The target is a Mutator family transposase from the Bacteroidota/Chlorobiota group, possibly just one domain of it.

Target sequence: MSLRDISSHISEMYDTELSHTVLSKITGCIFIEVKAWQSRPLEAVYCIVWMDAARYKVRVTHKVLYNILGINRDGYKQVLGTYISESEGDNFWLQVLTDMQNRGLEDILIACTDNLTGFKEAIESTYPKADVQSCIVHQIRNSLKYVASKDQKEFMRDLKRVYRADTKDLAELALDELAGKWESKYPVVNASWRVNWEKLTTYFQYTQSIRTLIDTTKNK

Starting minibinder: MSKSLDEKIAELKINLQELFAILDNPNASQEETEKEIRKVIKKMKDVLKDEASDAVKKFFKFLKKIFIAQAKINHPDLNIDDDDD

Co-folded model of the target and the binder:
Amino acid sequence: MSLRDISSHISEMYDTELSHTVLSKITGCIFIEVKAWQSRPLEAVYCIVWMDAARYKVRVTHKVLYNILGINRDGYKQVLGTYISESEGDNFWLQVLTDMQNRGLEDILIACTDNLTGFKEAIESTYPKADVQSCIVHQIRNSLKYVASKDQKEFMRDLKRVYRADTKDLAELALDELAGKWESKYPVVNASWRVNWEKLTTYFQYTQSIRTLIDTTKNK
Amino acid sequence: MSKSLDEKIAELKINLQELFAILDNPNASQEETEKEIRKVIKKMKDVLKDEASDAVKKFFKFLKKIFIAQAKINHPDLNIDDDDD
């Protein structure tokens, strides 16, 4: 998160005289510390980058706080930045990714997203070598919306065989088995997995150690 | 009789630097993380005893939400009360 984002947010929310001597001193000193922390240099390469969203309420508009996360080449998880959006659009994600470029991030191997508006276009223009993967956790949650409570435990057991398969071919077999059991009752779920299959399965092209890192960060 | 506002702000600055080092450390324990957040929250309350303007209160409330949300990335069971007075 850049200091401009924080300054803009405060100006919009409070639109008061922040130039009072005492108020300016408090906000100025604290802004310097927050700015230094949020503007810290990044590593040149991250293997996996994703975002974690936290919704919070402001009386005028809802706001979403995004923490951008990454796994470096040594396998360590890092918070790359915190950004605030009133709306998800091409300009927001482009600003976020450009800020990360300015902080030294040159390449992203895998960018995981929940099909956020404008993110794919922004990542393609700023990190064209990045492979964009749909967030499998989001797909799972969306699937469960259509599954009756009594069926959810058994459905999840069967679904885990799909996304935890060792290879794409085994995942496809598991998806066929899932469909054979559940499609007549929940056709929308199977259709959704089939339509998104190619994006959801880019995950299998990565080594097992990279796949384990993705699973660990999403679950923890 | 009490610490001046300048002294409280300088202490808050130090507490923030310590918190940021913990938030950036992937190996920090939940206990260490909670301790550093609580130190910052306590110092924010000390500053508000001298200057309780609505703008400063809202600014501190906003920062607390950021720190807690980021801490919960590595410590989802973080035990911090984010309720403000």

All structures and binding changes here are computed predictions, not experimental observations.

The first candidate, Val56Leu in the binder's helix 3, ranks about level with the starting design, which remains the incumbent. Leucine lies against the target's Leu23 and Ile26 just as valine does. Nearby hydrophobic contacts shuffle, but the extra carbon finds no new partner.

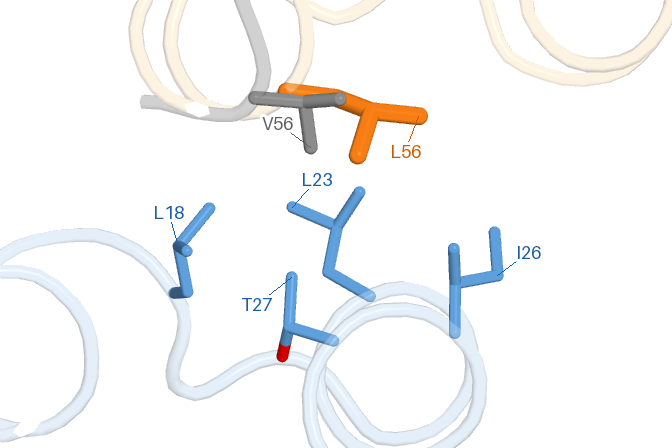
Val56Leu beside target Leu23 and Ile26, with the old side chain gray, the new one orange and target residues blue. Throughout, dashed lines are the polar contacts of just the one model drawn; the text follows the consensus of the predictions, so the two can differ.

Asp24Asn + Glu51Asp + Phe59Met is predicted to be harmless but no improvement, and is not kept. In helix 1, Asn24 preserves the hydrogen bond to target Trp37 and replaces the salt bridge to Arg40 with a hydrogen bond. The shorter loop residue Asp51 still reaches target Val22 but not Ile26. In helix 3, Met59 holds on to target Ile10, Thr27 and Ile30, trading Phe31 for Tyr14. Each substitution retains much of the original chemistry, which may explain the tie.

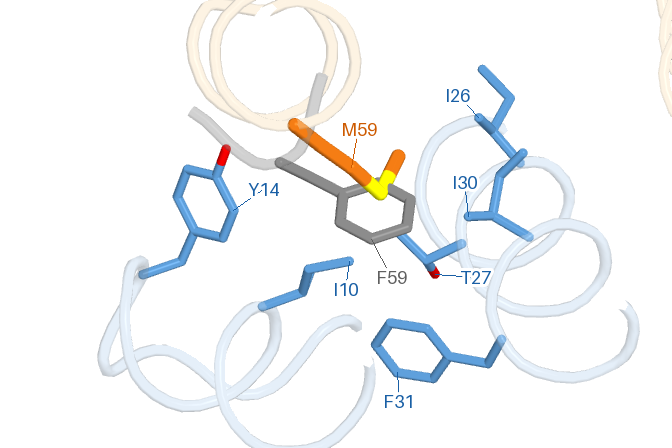
Phe59Met among target Ile10, Tyr14, Thr27, Ile30 and Phe31.

Leu5Tyr + Lys58Tyr + Phe60Asn ranks far worse, and the complex can no longer be modelled reliably. In the incumbent, Leu5 grazes target Val22, Lys58 rests on Tyr14 and Phe60 covers Ile26. Polar asparagine seems a poor match for an isoleucine surface, though either new tyrosine could also be responsible.

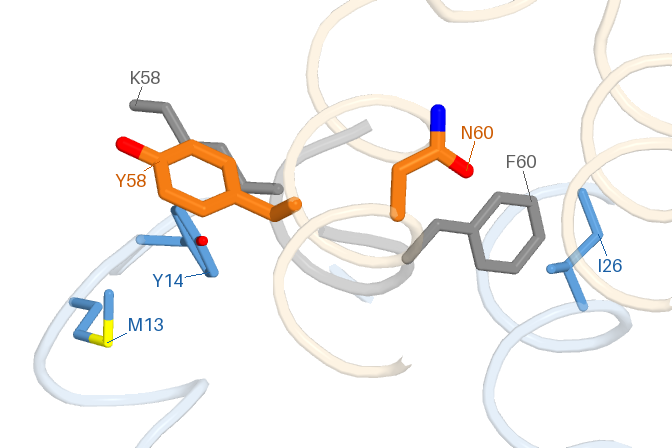
Lys58Tyr and Phe60Asn overlaid on the incumbent's pose, near target Met13, Tyr14 and Ile26.

Glu51Asp + Ile73Lys is also expected to hurt badly, leaving the binder's placement uncertain. Asp51 was tolerated in an earlier combination, so suspicion falls on Lys73. The original isoleucine in helix 3 sits against target Asn67 and Leu69, with a backbone hydrogen bond to Lys77. Lysine would bring a charge onto that leucine and close to another positive side chain.

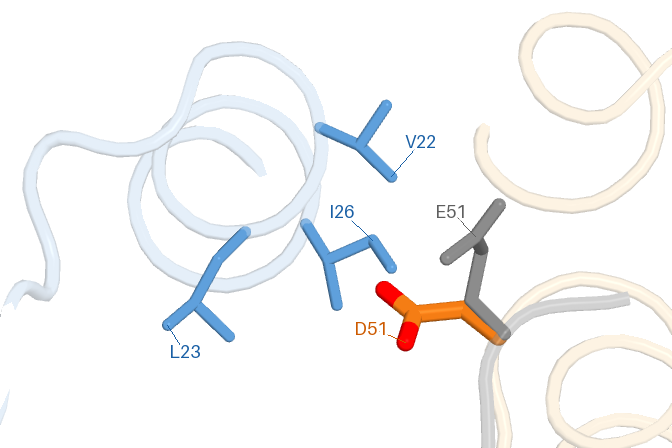
Glu51Asp overlaid on the incumbent's pose, near target Val22, Leu23 and Ile26.

Lys58Glu + Lys65Phe, both in helix 3, ranks better and becomes the incumbent. Lys65 only brushes target Tyr56, whereas phenylalanine settles onto Ala54, Tyr56 and Leu65 in the target's strands. Glu58 loosens the old contact with target Tyr14 and just reaches Tyr56. Covering a hydrophobic patch with an aromatic ring is the likelier source of the gain, although neither substitution is tested alone.

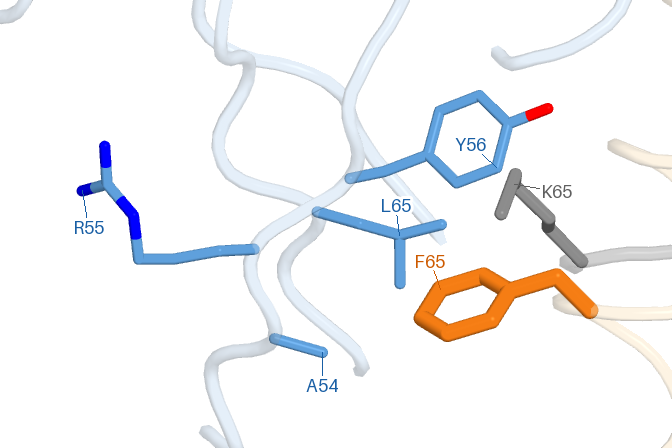
Lys65Phe against target Ala54, Arg55, Tyr56 and Leu65.

For Glu58Asn + Phe62Tyr + Phe67Glu, the predicted effect is strongly negative, and no dependable binding mode emerges. The incumbent's Glu58 makes only light contact, but Phe62 nestles among target Ile10, Tyr56 and Ile84, and Phe67 leans on Trp37. Putting a carboxylate where a ring meets tryptophan looks costly, though the three substitutions cannot be separated here.

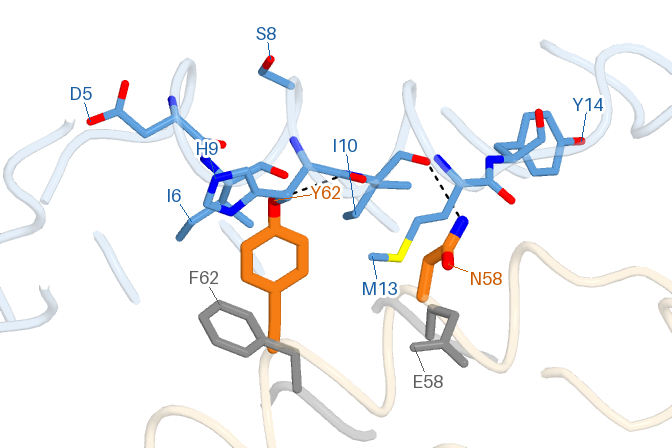
Phe62Tyr and Glu58Asn, with target Ile6, His9, Ile10, Met13 and Tyr14.

Phe20Ala + Ile73Val is far inferior by the score, again without a trustworthy pose. The incumbent's Phe20 spans target Glu33, Val34 and Trp37 from helix 1, and alanine is too small to cover them. Valine also trims the side chain that meets target Asn67, Leu69 and Lys77. Losing the ring is the larger change, but both may contribute.

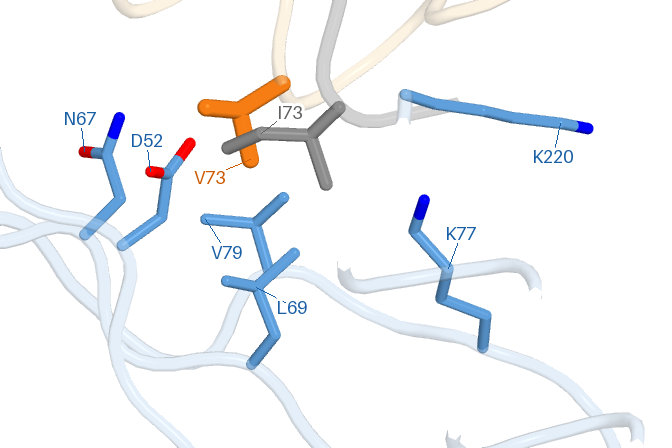
Ile73Val near target Asn67, Leu69, Lys77 and Val79.

Asp24Lys + Ala55Glu + Phe67Asn ranks worse, and the binder adopts a different pose. Lys24 still touches target Trp37 and Arg40, but it loses the hydrogen bond and salt bridge and puts like charges together. Asn67 gives up target Trp37 and finds no lasting partner. Glu55 reaches target Thr27, where alanine only skimmed Leu23. Disrupting the contacts around Trp37 plausibly accounts for the decline.

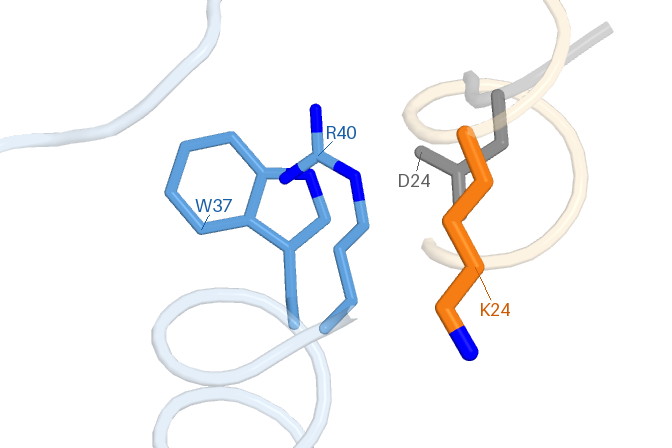
Asp24Lys beside target Trp37 and Arg40.

Phe59Ile + Phe62Tyr is predicted to be harmful. Ile59 keeps target Ile10 and gains Tyr14 but loses Ile30 and Phe31, perhaps because it lacks the reach of phenylalanine or methionine. Tyr62 retains the old ring's neighbours, adds target His9 and hydrogen bonds to Tyr56. Further along helix 3, Leu63 lets go of target Val34, and Phe67 of Trp37. Since a pose survives here, Tyr62 alone probably does not explain the earlier collapse involving it.

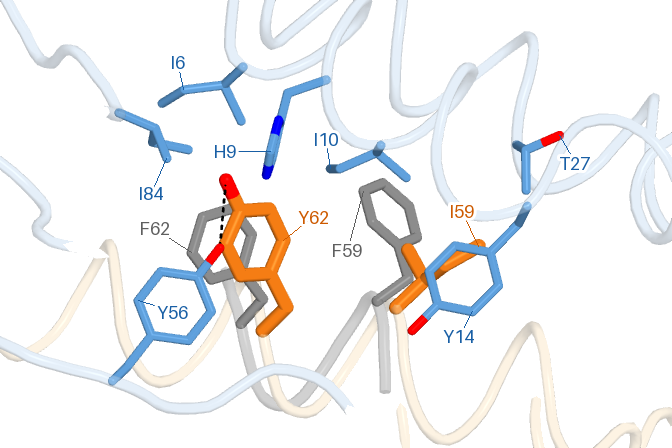
Phe62Tyr and Phe59Ile among target His9, Ile10, Tyr14, Tyr56 and Ile84.

Asp6His leaves the ranking essentially unchanged and is not adopted. Aspartate, near the start of helix 1, forms a salt bridge with target Lys25, which histidine merely grazes. As this is a lone substitution, it suggests that the bridge contributes little.

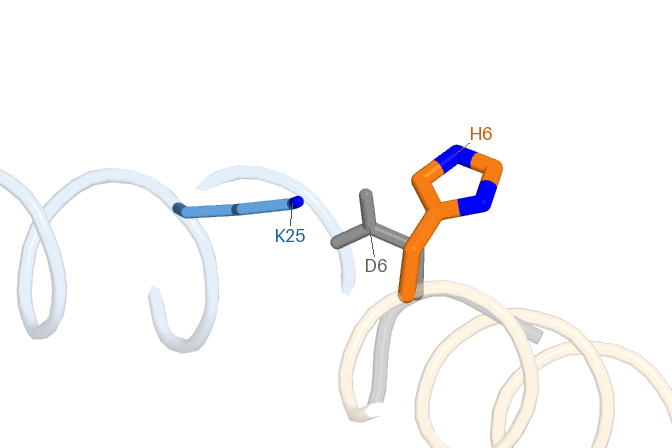
Asp6His next to target Lys25.

Lys13His ranks far worse, with no reliable placement of the binder. The incumbent's Lys13 lies along target Glu33 and forms a salt bridge with it. Histidine is shorter, stiffer and mostly neutral, so it probably supplies neither the reach nor the charge. Unlike the charge pair at position 6, this contact appears hard to replace with histidine.

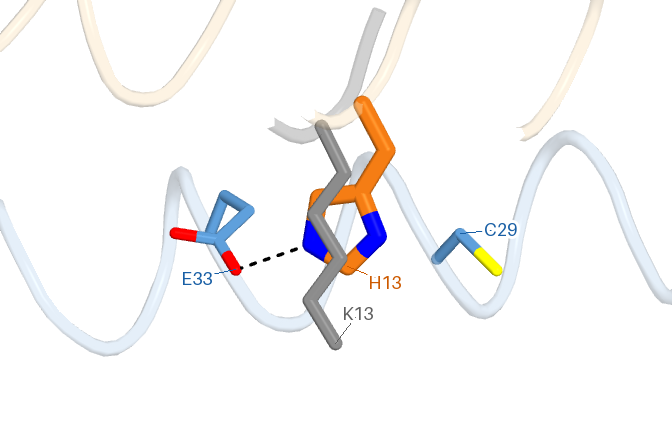
Lys13His near target Cys29 and Glu33.

Gln17Arg, one helical turn further along, is expected to help and is carried forward. Glutamine's hydrogen bond to target Glu33 becomes a salt bridge, while the binder's Lys13 gives up its own bridge but stays against that glutamate. The binder's Glu58 also gains a hydrogen bond to target Tyr14. Glu33 seems to favor a long, positive partner, and arginine at 17 may be better placed for the job than lysine at 13.

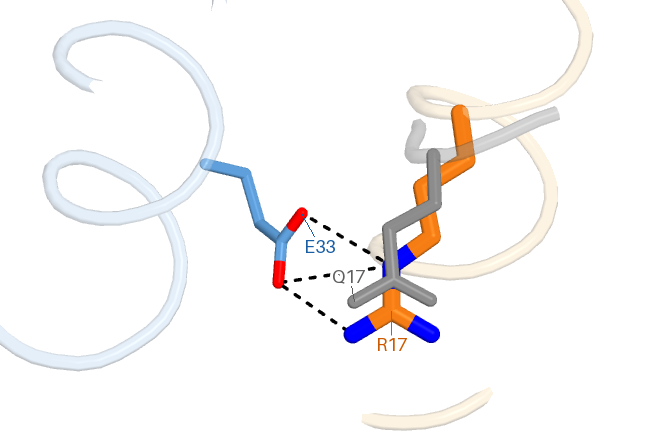
Gln17Arg beside target Glu33.

Pro26Lys + Val56Ile + Glu58Gln is inferior by the score. Lys26, in a binder loop, makes fuller contact with target Tyr76, and Ile56 adds target Leu23 to its Ile26 contact. Gln58 stays against target Tyr14 but lacks glutamate's hydrogen bonds to Tyr14 and Tyr56. Those lost bonds, or a floppier loop without proline, could outweigh the added contacts.

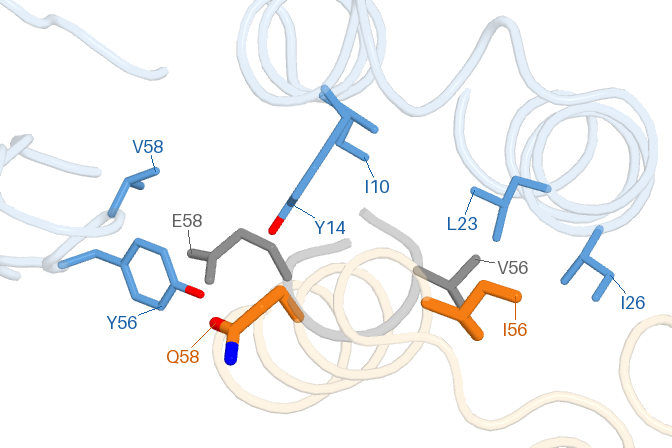
Glu58Gln and Val56Ile near target Tyr14, Leu23, Ile26 and Tyr56.

Asp6Pro + Leu16Ile + Glu51Met has a large negative predicted effect. Pro6 loses target Lys25, Ile16 stays on Ile30, and Met51 moves from Val22 and Ile26 to Leu23. Elsewhere, the binder's Phe20 slips off target Glu33, its Leu23 leaves Trp37, and its Glu58 loses the hydrogen bond to Tyr14. The histidine result argues against blaming the missing Lys25 bridge. Proline and β-branched isoleucine may instead disturb helix 1, though the contacts do not establish that.

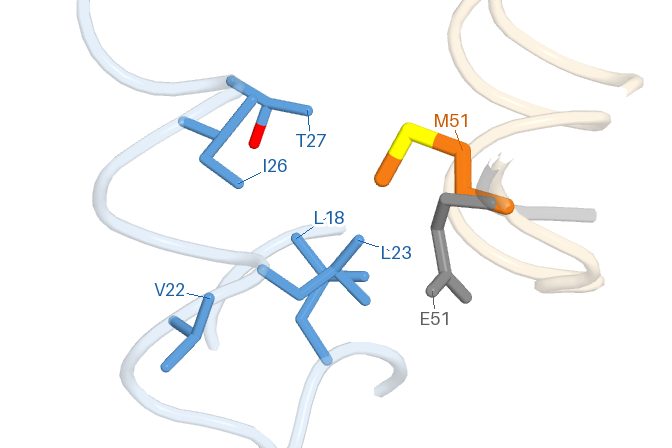
Glu51Met near target Val22, Leu23 and Ile26.

Asp6Glu + Ala69Gln + Gln70His ranks better and replaces the incumbent. Glu6 preserves the salt bridge to target Lys25. In helix 3, Gln69 reaches target Ala54, where alanine only brushed Asn67, and His70 takes glutamine's place against Trp37 and Val79. A longer side chain at 69 and a flat ring beside tryptophan may fill this region better, but no single substitution can be credited. The gain comes even though the binder's Glu58 loses contact with target Tyr14.

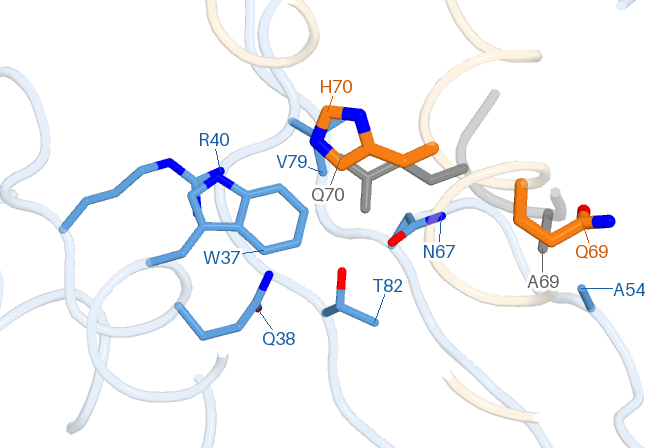
Gln70His and Ala69Gln near target Trp37, Ala54, Asn67 and Val79.

That design is the best overall, combining Asp6Glu + Gln17Arg + Lys58Glu + Lys65Phe + Ala69Gln + Gln70His. It ranks far better than the start, and its predicted interface is confident.

Final sequence: MSKSLEEKIAELKINLRELFAILDNPNASQEETEKEIRKVIKKMKDVLKDEASDAVKEFFKFLKFIFIQHAKINHPDLNIDDDDD

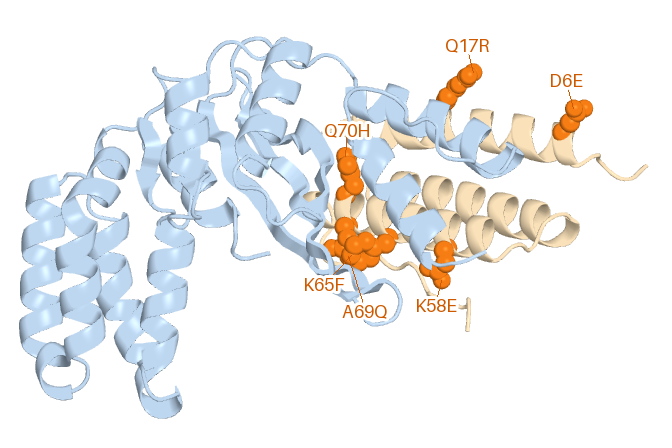
The final complex, with the target pale blue, the binder pale orange and side chains that differ from the start as orange spheres.

The predictions favor a binder that covers the target helix from Ile26 to Trp37 with hydrophobic side chains: aliphatic ones at binder positions 9, 12, 16, 56 and 63, and phenylalanines at 20, 59, 60 and 67. On the target's strands, they favor rings at 62 and 65 around Tyr56, and isoleucine at 73 against Leu69 and Val79. Gln69 and His70 fit between these regions. Much of this evidence comes from combined substitutions, so the pattern is firmer than any one assignment.

The clearest single-position lessons concern target Glu33, where the predictions favor long, positive side chains at binder positions 13 and 17. Position 24 appears to suit a hydrogen bond acceptor facing target Trp37 and Arg40, while the acid opposite Lys25 looks optional. By the same predictions, avoid histidine at 13, and be wary of shrinking the interface phenylalanines or making them polar, placing lysine at 24 or 73, or putting proline into helix 1.